Changing an antibody Fv against a Cysteiniphilum antidote protein

The target is the addiction module antidote protein from Cysteiniphilum: MNKNIEQNTTDYHAHLIQSLHDKEEAVAYLEVALEEYENDGDSQAFMLALKNIVEAQGGVGSLSKKTGLDRAHLYRVLSSKGNPRFITLGNILKALGFKLSVNSV

The starting Fv, with heavy (HC) and light (LC) chains each numbered sequentially: VH: EVQLVQSGAEVKKPGESLRISCKGSGYSYTFGPVSWVRQMPGKGLEWMGRIYLLAGLANYSPSFQGHVTLSADKSISTAYLQWSSLKASDTAIYYCARSKFGYRNTFDSWGQGTLVTVSS VL: DIQMTQSPSSLSASVGDRVTITCRASQSIDDELNWYQQKPGKAPKLLIYAASNLGSGVPSRFSGRLSGTDFTLTISSLQPEDFATYYCQQSESPPLTFGQGTKVEIK

Predicted complex (target, then binder):
């Protein structure tokens, strides 16, 4: 098995997280995730995107402090099978420095 | 909607070099890999490799390692497939495909294909 | 490498028929299996991802199921626009591999 192939896949995740340190990039990434969710209803892909932003923006530890939610709760919420209540999602987005807005279609 | 537009058909001789392109639109094009898929005349689909535009990192199928080069220019949202020395067996249709957002290995958008004909 | 064995290689059917195509993985791939439709002269189109999720804009007559390493694509009532070649593709690990294809022809 070629180690370089496996490392290249891992290296992409690291580059993604690095790019998401920039808040403008993180907003663009989250907007893409929401648009894709609106098109196909794929909540797993959306929750993955949110997890990646949290990882880039200080991690679950920082988020736990900002939201007052414990780490175990946040890990469950941010999993691919997570289904946070709307209030919880709102608190996470606020802690990340994001604001929800609505546009008519 | 994201659309992938590939460069036009090519007629080449063995030994010549070639680079074909795949240009995408929309924000999602840069956040995931773009794959290249070969379809030889009358045959099925073969994954050649992928490139992550964000990082410029490429993965190759062992069958194509060393024969082709994948590259990208993120600033113009374009991926490239290149041969330094074409063979007659490279005659095929080549598709680029974008991975579905949040997925690495699921191709939800495809270019129209580029026919490459290599003959003496 | 993960091999995908697709069957049948071709079939003939009439409009309205129920059509089932199968694909077997050479090893466990969980639900990491996609289905594509390709019409002559056209690029493939994603139908099903993660074994059972419909792609965007895909009609509900298409469905996917898995049992172990066996995967099925079902078209519940074949329409004239469904005559095409269908490919499965494992999405578990590189090198990504496709089944050899199933051509669905009008009877």
């Amino acid at each position: 098995m070629n180690k370089n192939i496996e490392q290249n896949t891992t290296d992409y995740h690291a580059h993604l997280i690095q790019s998401l340190h920039d808040k403008e990039e993180a907003v663009a990434y989250l907007e893409v995730a929401l648009e894709e969710y609106e098109n196909d209803g794929d909540s797993q892909a959306f929750m993955l995107a949110l997890k990646n932003i949290v990882e880039a923006q200080g991690g679950v530890g920082s988020l736990s402090k900002k939201t007052g939610l414990d780490r175990a709760h946040l890990y469950r919420v941010l999993s691919s099978k997570g289904n946070p209540r709307f209030i919880t999602l709102g608190n996470i987005l606020k802690a990340l420095g994001f604001k929800l807005s609505v546009n008519s279609v | 909607e994201v659309q992938l537009v590939q460069s036009g058909a090519e007629v080449k001789k063995p030994g010549e070099s070639l680079r074909i392109s795949c240009k995408g639109s929309g924000y999602s094009y840069t956040f995931g890999p773009v794959s290249w898929v070969r379809q030889m005349p009358g045959k099925g689909l073969e994954w050649m490799g992928r490139i992550y535009l964000l990082a410029g990192l490429a993965n190759y199928s062992p069958s194509f390692q060393g024969h082709v080069t994948l590259s990208a220019d993120k600033s113009i949202s374009t991926a490239y497939l290149q041969w330094s020395s074409l063979k007659a067996s490279d005659t095929a249709i080549y598709y680029c495909a974008r991975s579905k957002f949040g997925y690495r290995n699921t191709f939800d958008s495809w270019g129209q294909g580029t026919l490459v004909t290599v003959s003496s | 490498d993960i091999q995908m064995t697709q069957s049948p290689s071709s079939l003939s059917a009439s409009v309205g028929d129920r059509v089932t195509i199968t694909c077997r993985a050479s090893q466990s791939i969980d639900d990491e299996l996609n289905w594509y439709q390709q019409k002559p002269g056209k690029a493939p189109k994603l139908l099903i991802y993660a074994a059972s999720n419909l792609g965007s804009g895909v009609p509900s007559r298409f469905s996917g199921r898995l049992s172990g390493t066996d995967f099925t694509l079902t078209i519940s009532s074949l329409q004239p626009e469904d005559f095409a070649t269908y490919y499965c593709q494992q999405s578990e690990s590189p090198p990504l591999t496709f089944g050899q294809g199933t051509k669905v022809e009008i009877k």

Every structure and outcome here is a computed prediction, not a measurement.

Round 1 tries HC Y52H + A58T, which ranks lower than the starting design, our first template. HC Y52 in CDR-H2 rests against target Y12, while HC A58 has no steady partner. Shrinking the ring may weaken that aromatic contact, but the variant cannot be placed reliably, so this is a guess.

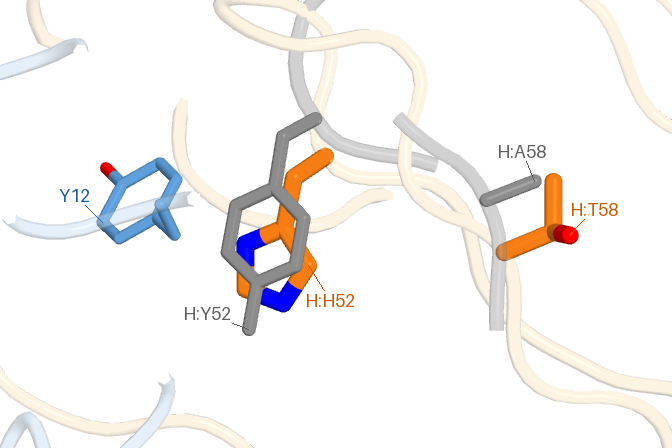
HC Y52H + A58T with target Y12, showing old side chains in gray, new ones in orange and target residues in blue. Only one of the repeated predictions is pictured each time, with dashes for its possible hydrogen bonds; the text goes by what most predictions agree on, which may be fewer bonds.

Round 2, HC G32R + L57E + F101Y, underperforms in silico. In the template, HC G32 grazes target Y12, HC L57 meets target D11, and HC F101 in CDR-H3 sits against target Y29, V32, A33, E36 and A49. A hydroxyl could be unwelcome in that largely nonpolar patch, though the uncertain pose leaves all three changes under suspicion.

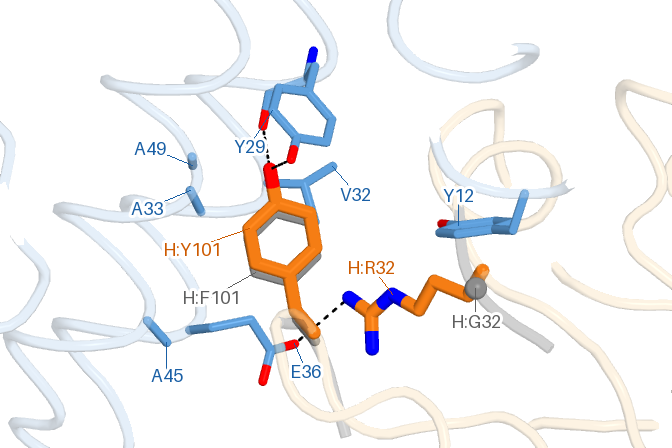
HC F101Y + G32R near target Y12, Y29, V32 and E36.

Round 3 makes HC S28I + D108N and ranks about level, so the template stays. Isoleucine in CDR-H1 firms up a faint contact with target V32, and asparagine removes a negative charge beside target E36. HC F101 also gains a backbone hydrogen bond to that glutamate. These look helpful, and the contacts do not explain the lack of gain.

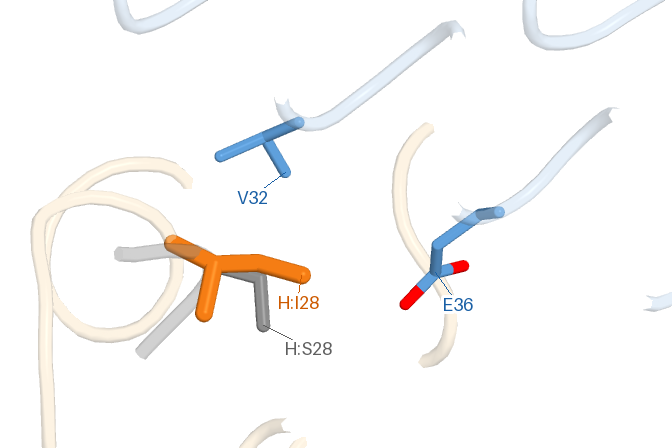
HC S28I beside target V32 and E36.

With HC S28G + A55Q, the round 4 design is expected to be a weaker binder. HC S28 only skims target V32 and E36, while HC A55 lies against target H15. Glutamine may be too long there, or glycine may loosen CDR-H1, but there is no dependable pose to check.

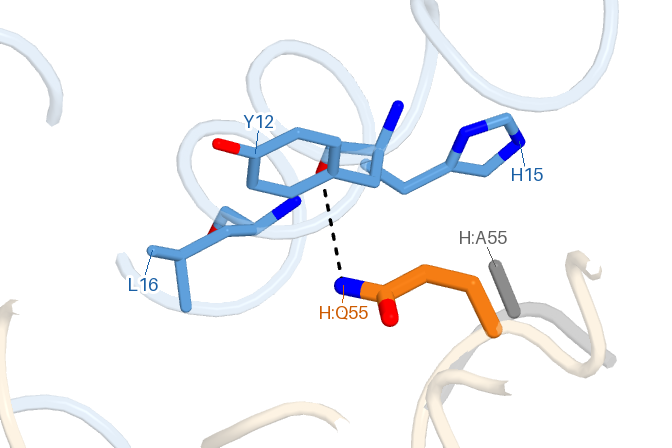
HC A55Q with target Y12, H15 and L16.

Round 5 brings HC G32F + R104F, which outperforms the template in silico and replaces it. The old glycine and arginine hardly reach target Y12 and H13, respectively. Now HC F32 in CDR-H1 covers target V32 and E36, and HC F104 in CDR-H3 meets target Y12. Burying more surface under these rings plausibly outweighs the lost backbone hydrogen bond between HC F31 and target Y12.

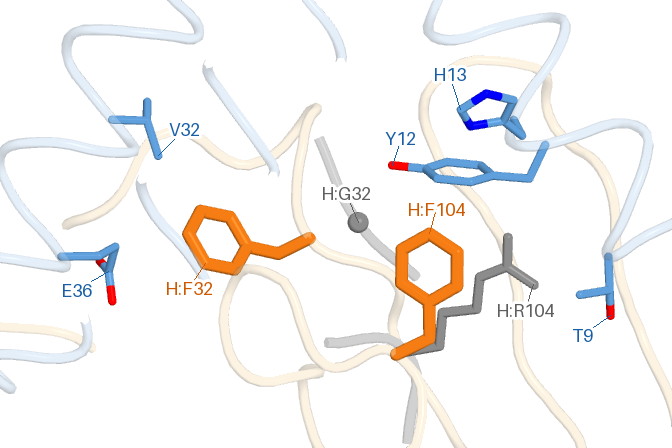
HC R104F + G32F among target Y12, H13, V32 and E36.

Round 6, HC K100H + LC P94I, ranks lower. HC K100 in CDR-H3 forms a salt bridge with target D40, whereas histidine, usually neutral, offers a hydrogen bond and packing. LC I94 picks up target Q7 and N8 where proline had no steady contact, but that apparently does not repay the lost charge pair.

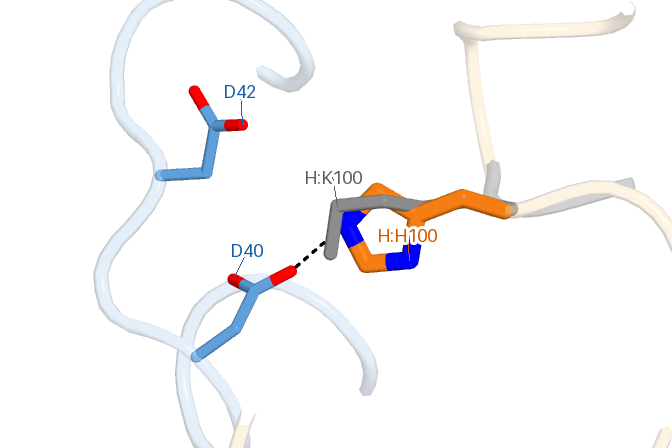
HC K100H beside target D40 and D42.

In round 7, HC F31G + F101L is expected to give a much weaker binder. The HC F31 ring spans target L16, E25, Y29 and V32, and glycine leaves only a backbone hydrogen bond to target Y12. HC L101 keeps target Y29, V32 and A33 but no longer reaches A49. Neighboring binder residues add contacts, which seem a poor substitute for two rings on this hydrophobic surface.

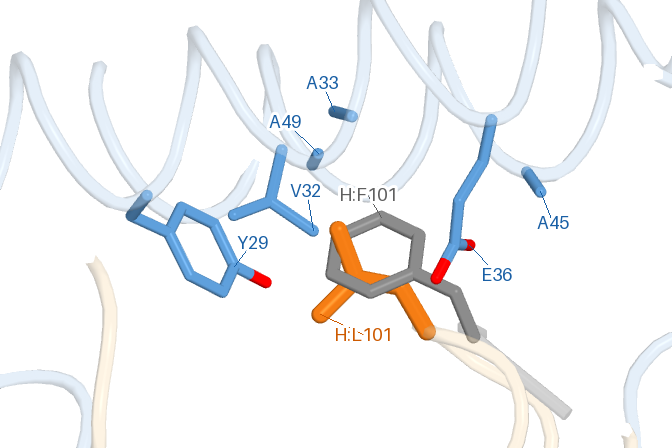
HC F101L against target Y29, V32, A33, E36 and A49.

Round 8 tests HC F31I + LC Y49N and ranks far lower. Isoleucine holds target Y29 and V32 and gains a backbone hydrogen bond to Y12, but lets go of L16 and E25. In the framework, LC N49 loses the tyrosine's hydrogen bond to target D42. Both replacements are shorter, so lost reach is a likely cause.

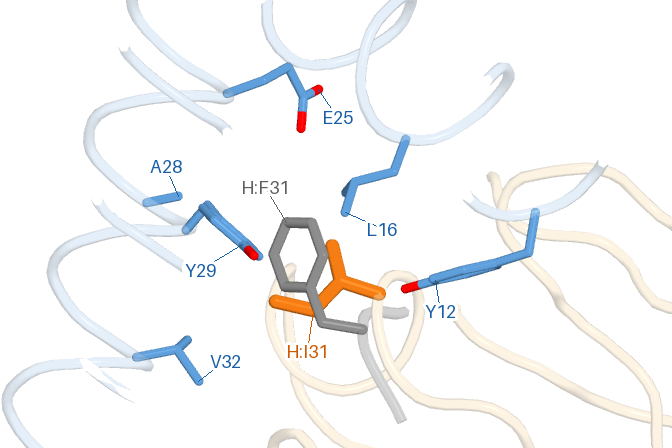
HC F31I with target Y12, L16, E25, Y29 and V32.

Round 9, HC F32M + N59S + K100R, underperforms in silico. Methionine gives up the ring's contacts with target V32 and E36, and HC position 59 trades a glancing contact with target T9 for one with Y12. Arginine preserves the salt bridge to target D40. That points toward the missing ring, although the pose also shifts and HC L54 leaves target Y12.

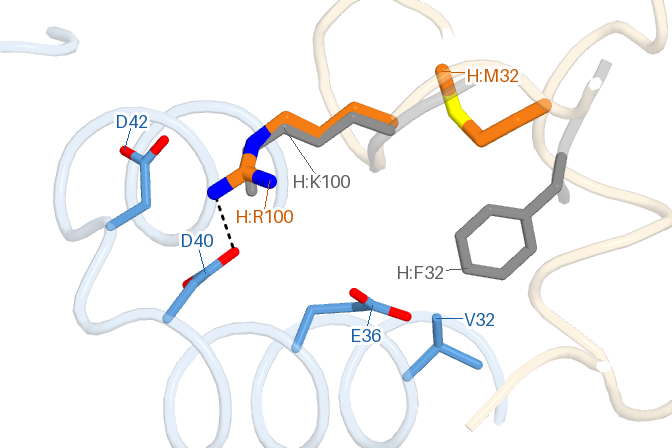
HC K100R + F32M near target V32, E36, D40 and D42.

Round 10 combines HC L54M + F104V + LC S56D for an essentially unchanged ranking, and the template is kept. Methionine retains target Y12 and L16 and adds S19. Valine loses target Y12, which HC P33 now contacts, and LC D56 drops a faint contact with target N39. The hydrogen bond from LC Y49 to target D42 also goes. Gains and losses may simply cancel.

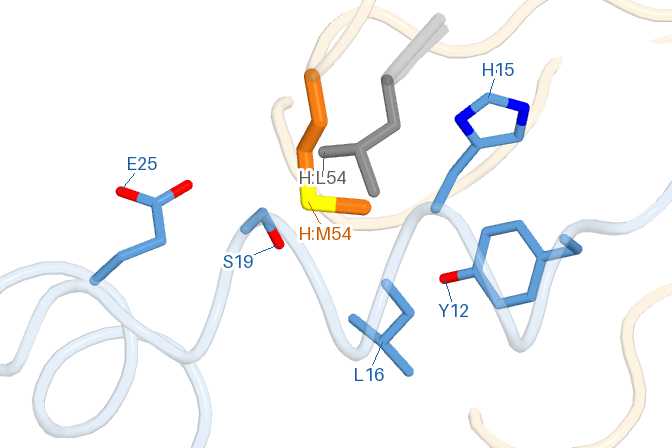
HC L54M with target Y12, L16 and S19.

HC R98F + LC P94T, in round 11, ranks far lower. HC R98 at the base of CDR-H3 makes a salt bridge with target E36, while LC P94 has no stable contact. The variant finds no convincing pose. Removing the arginine is the likelier problem, since its charge may also offset the repulsion between HC D108 and target E36.

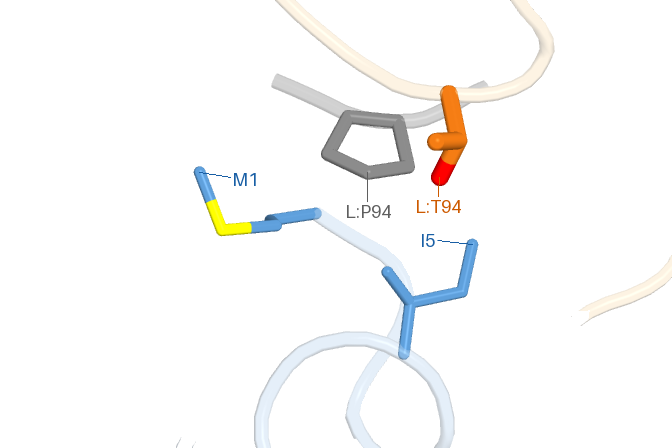
LC P94T with target M1 and I5.

Round 12 uses HC Y103L + D108E + LC S56Y and is expected to yield a weaker binder. Leucine loses the tyrosine's hydrogen bond and packing with target D42. The longer HC E108 brings negative charge close to target D40 as well as E36. LC Y56 settles against target N39 and D40, but the overall fit to this acidic stretch looks poorer.

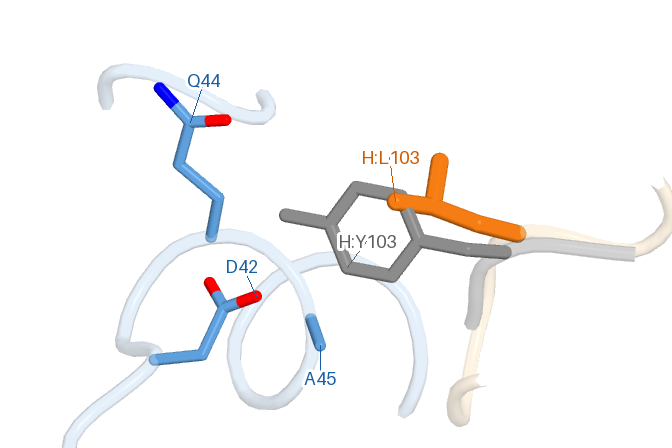
HC Y103L near target D42, Q44 and A45.

Round 13, HC S28M + L54V + K100H, underperforms in silico by a wide margin. Methionine makes fuller contact with target V32, and valine keeps target Y12 while exchanging L16 for H15. Histidine again reduces the target D40 salt bridge to a hydrogen bond, and LC Y49 loses its bond to target D42. The missing charge probably contributes, perhaps compounded by valine's shorter reach.

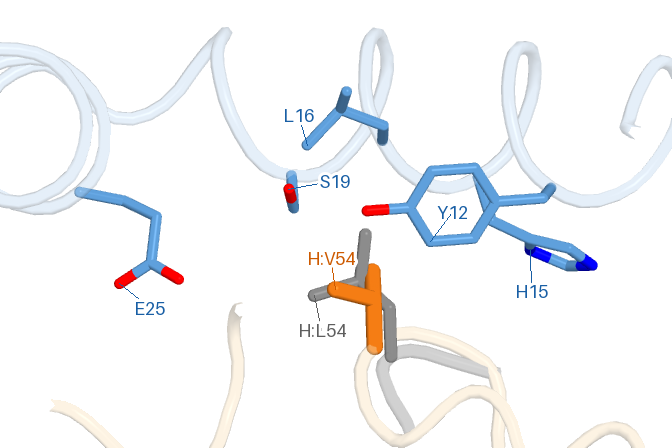
HC L54V beside target Y12, H15 and L16.

Round 14 introduces HC L57N + K100N, which ranks far lower. In the template, the leucine leans on target D11 and the lysine pairs with target D40. The new contacts cannot be trusted, but a short, neutral asparagine has no way to reproduce that salt bridge.

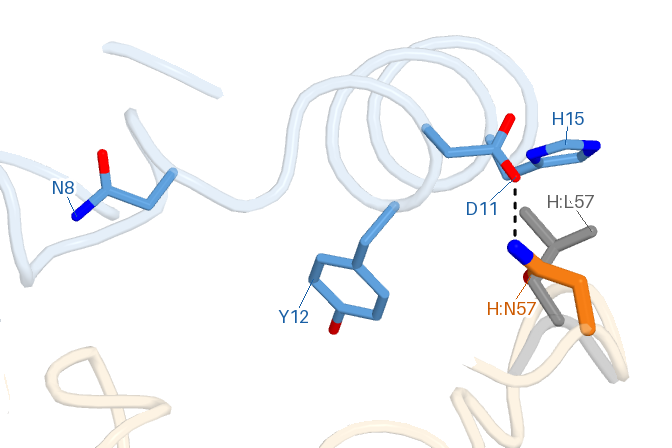
HC L57N with target N8, D11, Y12 and H15.

In round 15, HC K100N + F104G is expected to make a much weaker binder. It removes both the charge facing target D40 and the ring on target Y12, and the pose is unresolved. Since round 10 loses that ring without a net penalty, the lysine is the stronger suspect, though glycine could also make CDR-H3 too flexible.

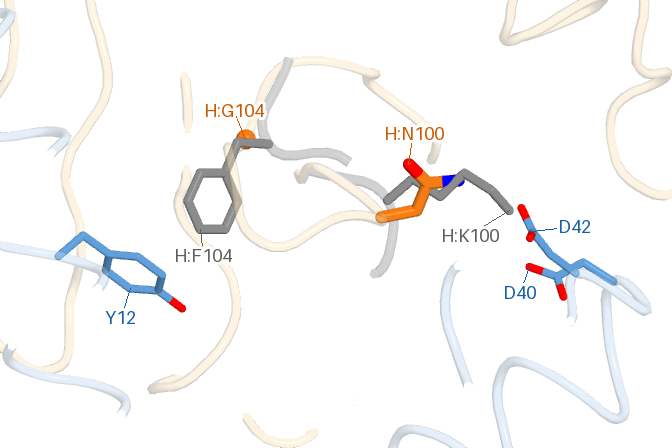
HC F104G + K100N laid onto the template's pose, with target Y12, D40 and D42.

Round 16, HC F31L + LC Y49F, ranks lower. Like isoleucine, leucine keeps target Y29 and V32 but misses L16 and E25. LC F49 lacks the hydroxyl that bonds to target D42. HC K100 gains a salt bridge to that aspartate and HC F104 reaches target N8, but these seem insufficient compensation.

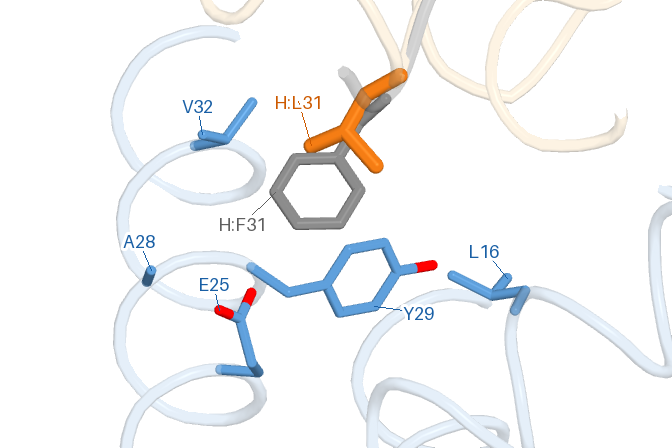
HC F31L against target L16, E25, Y29 and V32.

Round 17 tries HC A55N + Y103R, which is expected to give a stronger binder and becomes the template. Asparagine keeps alanine's contact with target H15 and adds Y12. Arginine turns the tyrosine's hydrogen bond with target D42 into a salt bridge and also bonds to target Q44, while HC K100 now pairs with target D42 too. Better charge matching and CDR-H2 packing plausibly outweigh the losses: HC F31 leaves target L16 and E25, and LC Y49 gives up its hydrogen bond.

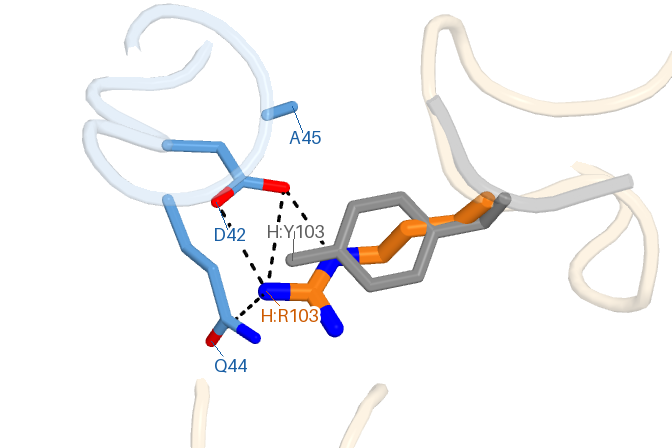
HC Y103R near target D42, Q44 and A45.

Round 18, HC L57E + G102L + LC E92D, ranks higher and is carried forward. Where glycine scarcely meets target A45 and L48, HC L102 nestles against both and A49, a natural match for nonpolar helix surface. LC D92 in CDR-L3 forms a salt bridge with target K3, where glutamate had no steady partner. HC E57 swaps leucine's packing on target N8 and D11 for a hydrogen bond to T9, but sits near the negative charge of D11, so it may be helpful or merely tolerated.

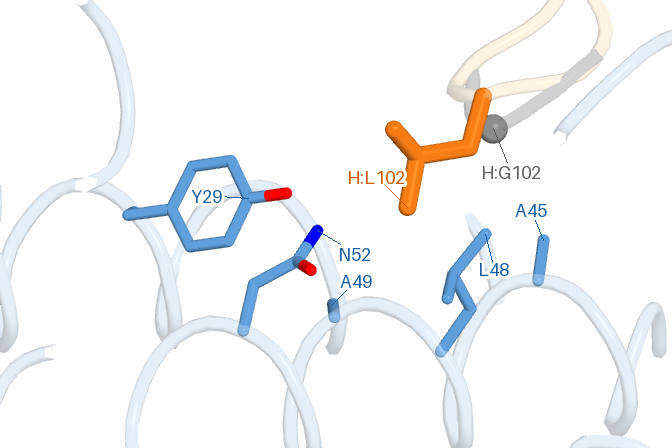
HC G102L with target A45, L48 and A49.

The best design comes from round 18 and ranks far higher than the start. It carries HC G32F + A55N + L57E + G102L + Y103R + R104F + LC E92D, and its interface is predicted with confidence.

Its sequence: VH: EVQLVQSGAEVKKPGESLRISCKGSGYSYTFFPVSWVRQMPGKGLEWMGRIYLLNGEANYSPSFQGHVTLSADKSISTAYLQWSSLKASDTAIYYCARSKFLRFNTFDSWGQGTLVTVSS VL: DIQMTQSPSSLSASVGDRVTITCRASQSIDDELNWYQQKPGKAPKLLIYAASNLGSGVPSRFSGRLSGTDFTLTISSLQPEDFATYYCQQSDSPPLTFGQGTKVEIK

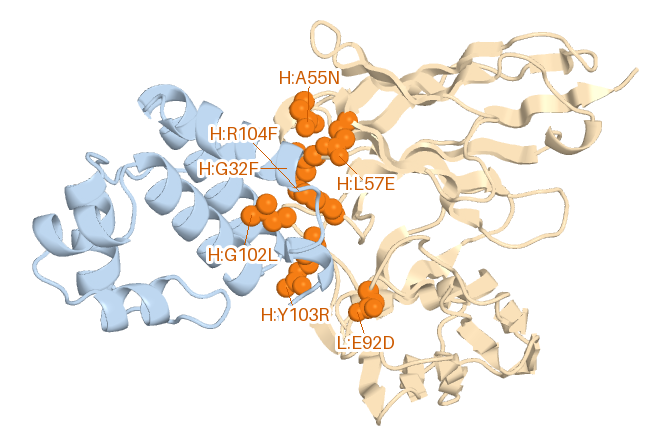
The whole final complex, with the target pale blue, the binder pale orange and side chains that differ from the start as orange spheres.

Because every round bundles changes, the preferences at single positions are inferences. The predictions favor large hydrophobic side chains over the target's helical patch of Y29, V32, A33, A45, L48 and A49: phenylalanine at HC 31, 32 and 101, and leucine at HC 102. Around target Y12, H15 and L16, they favor close packing from HC Y52, L54, N55 and F104, with some room for substitution at HC 54 and 104.

They also favor positive charge facing the target's acidic stretch, with HC R98 on E36, HC K100 on D40 and D42, and HC R103 on D42. Near the target's N-terminus, polar partners fit, including LC D92 opposite target K3 and hydrogen bonds from CDR-H3 to target N4.

The predictions argue against shrinking the rings at HC 31, 32 and 101, neutralizing HC 98 or 100, and extending an acid from HC 108 toward target D40. Extra contacts from HC 28, LC 56 or LC 94 never bring a net gain in the rounds that change those positions, so the favored approach is to protect the aromatic core and salt bridges while filling the gaps beside them.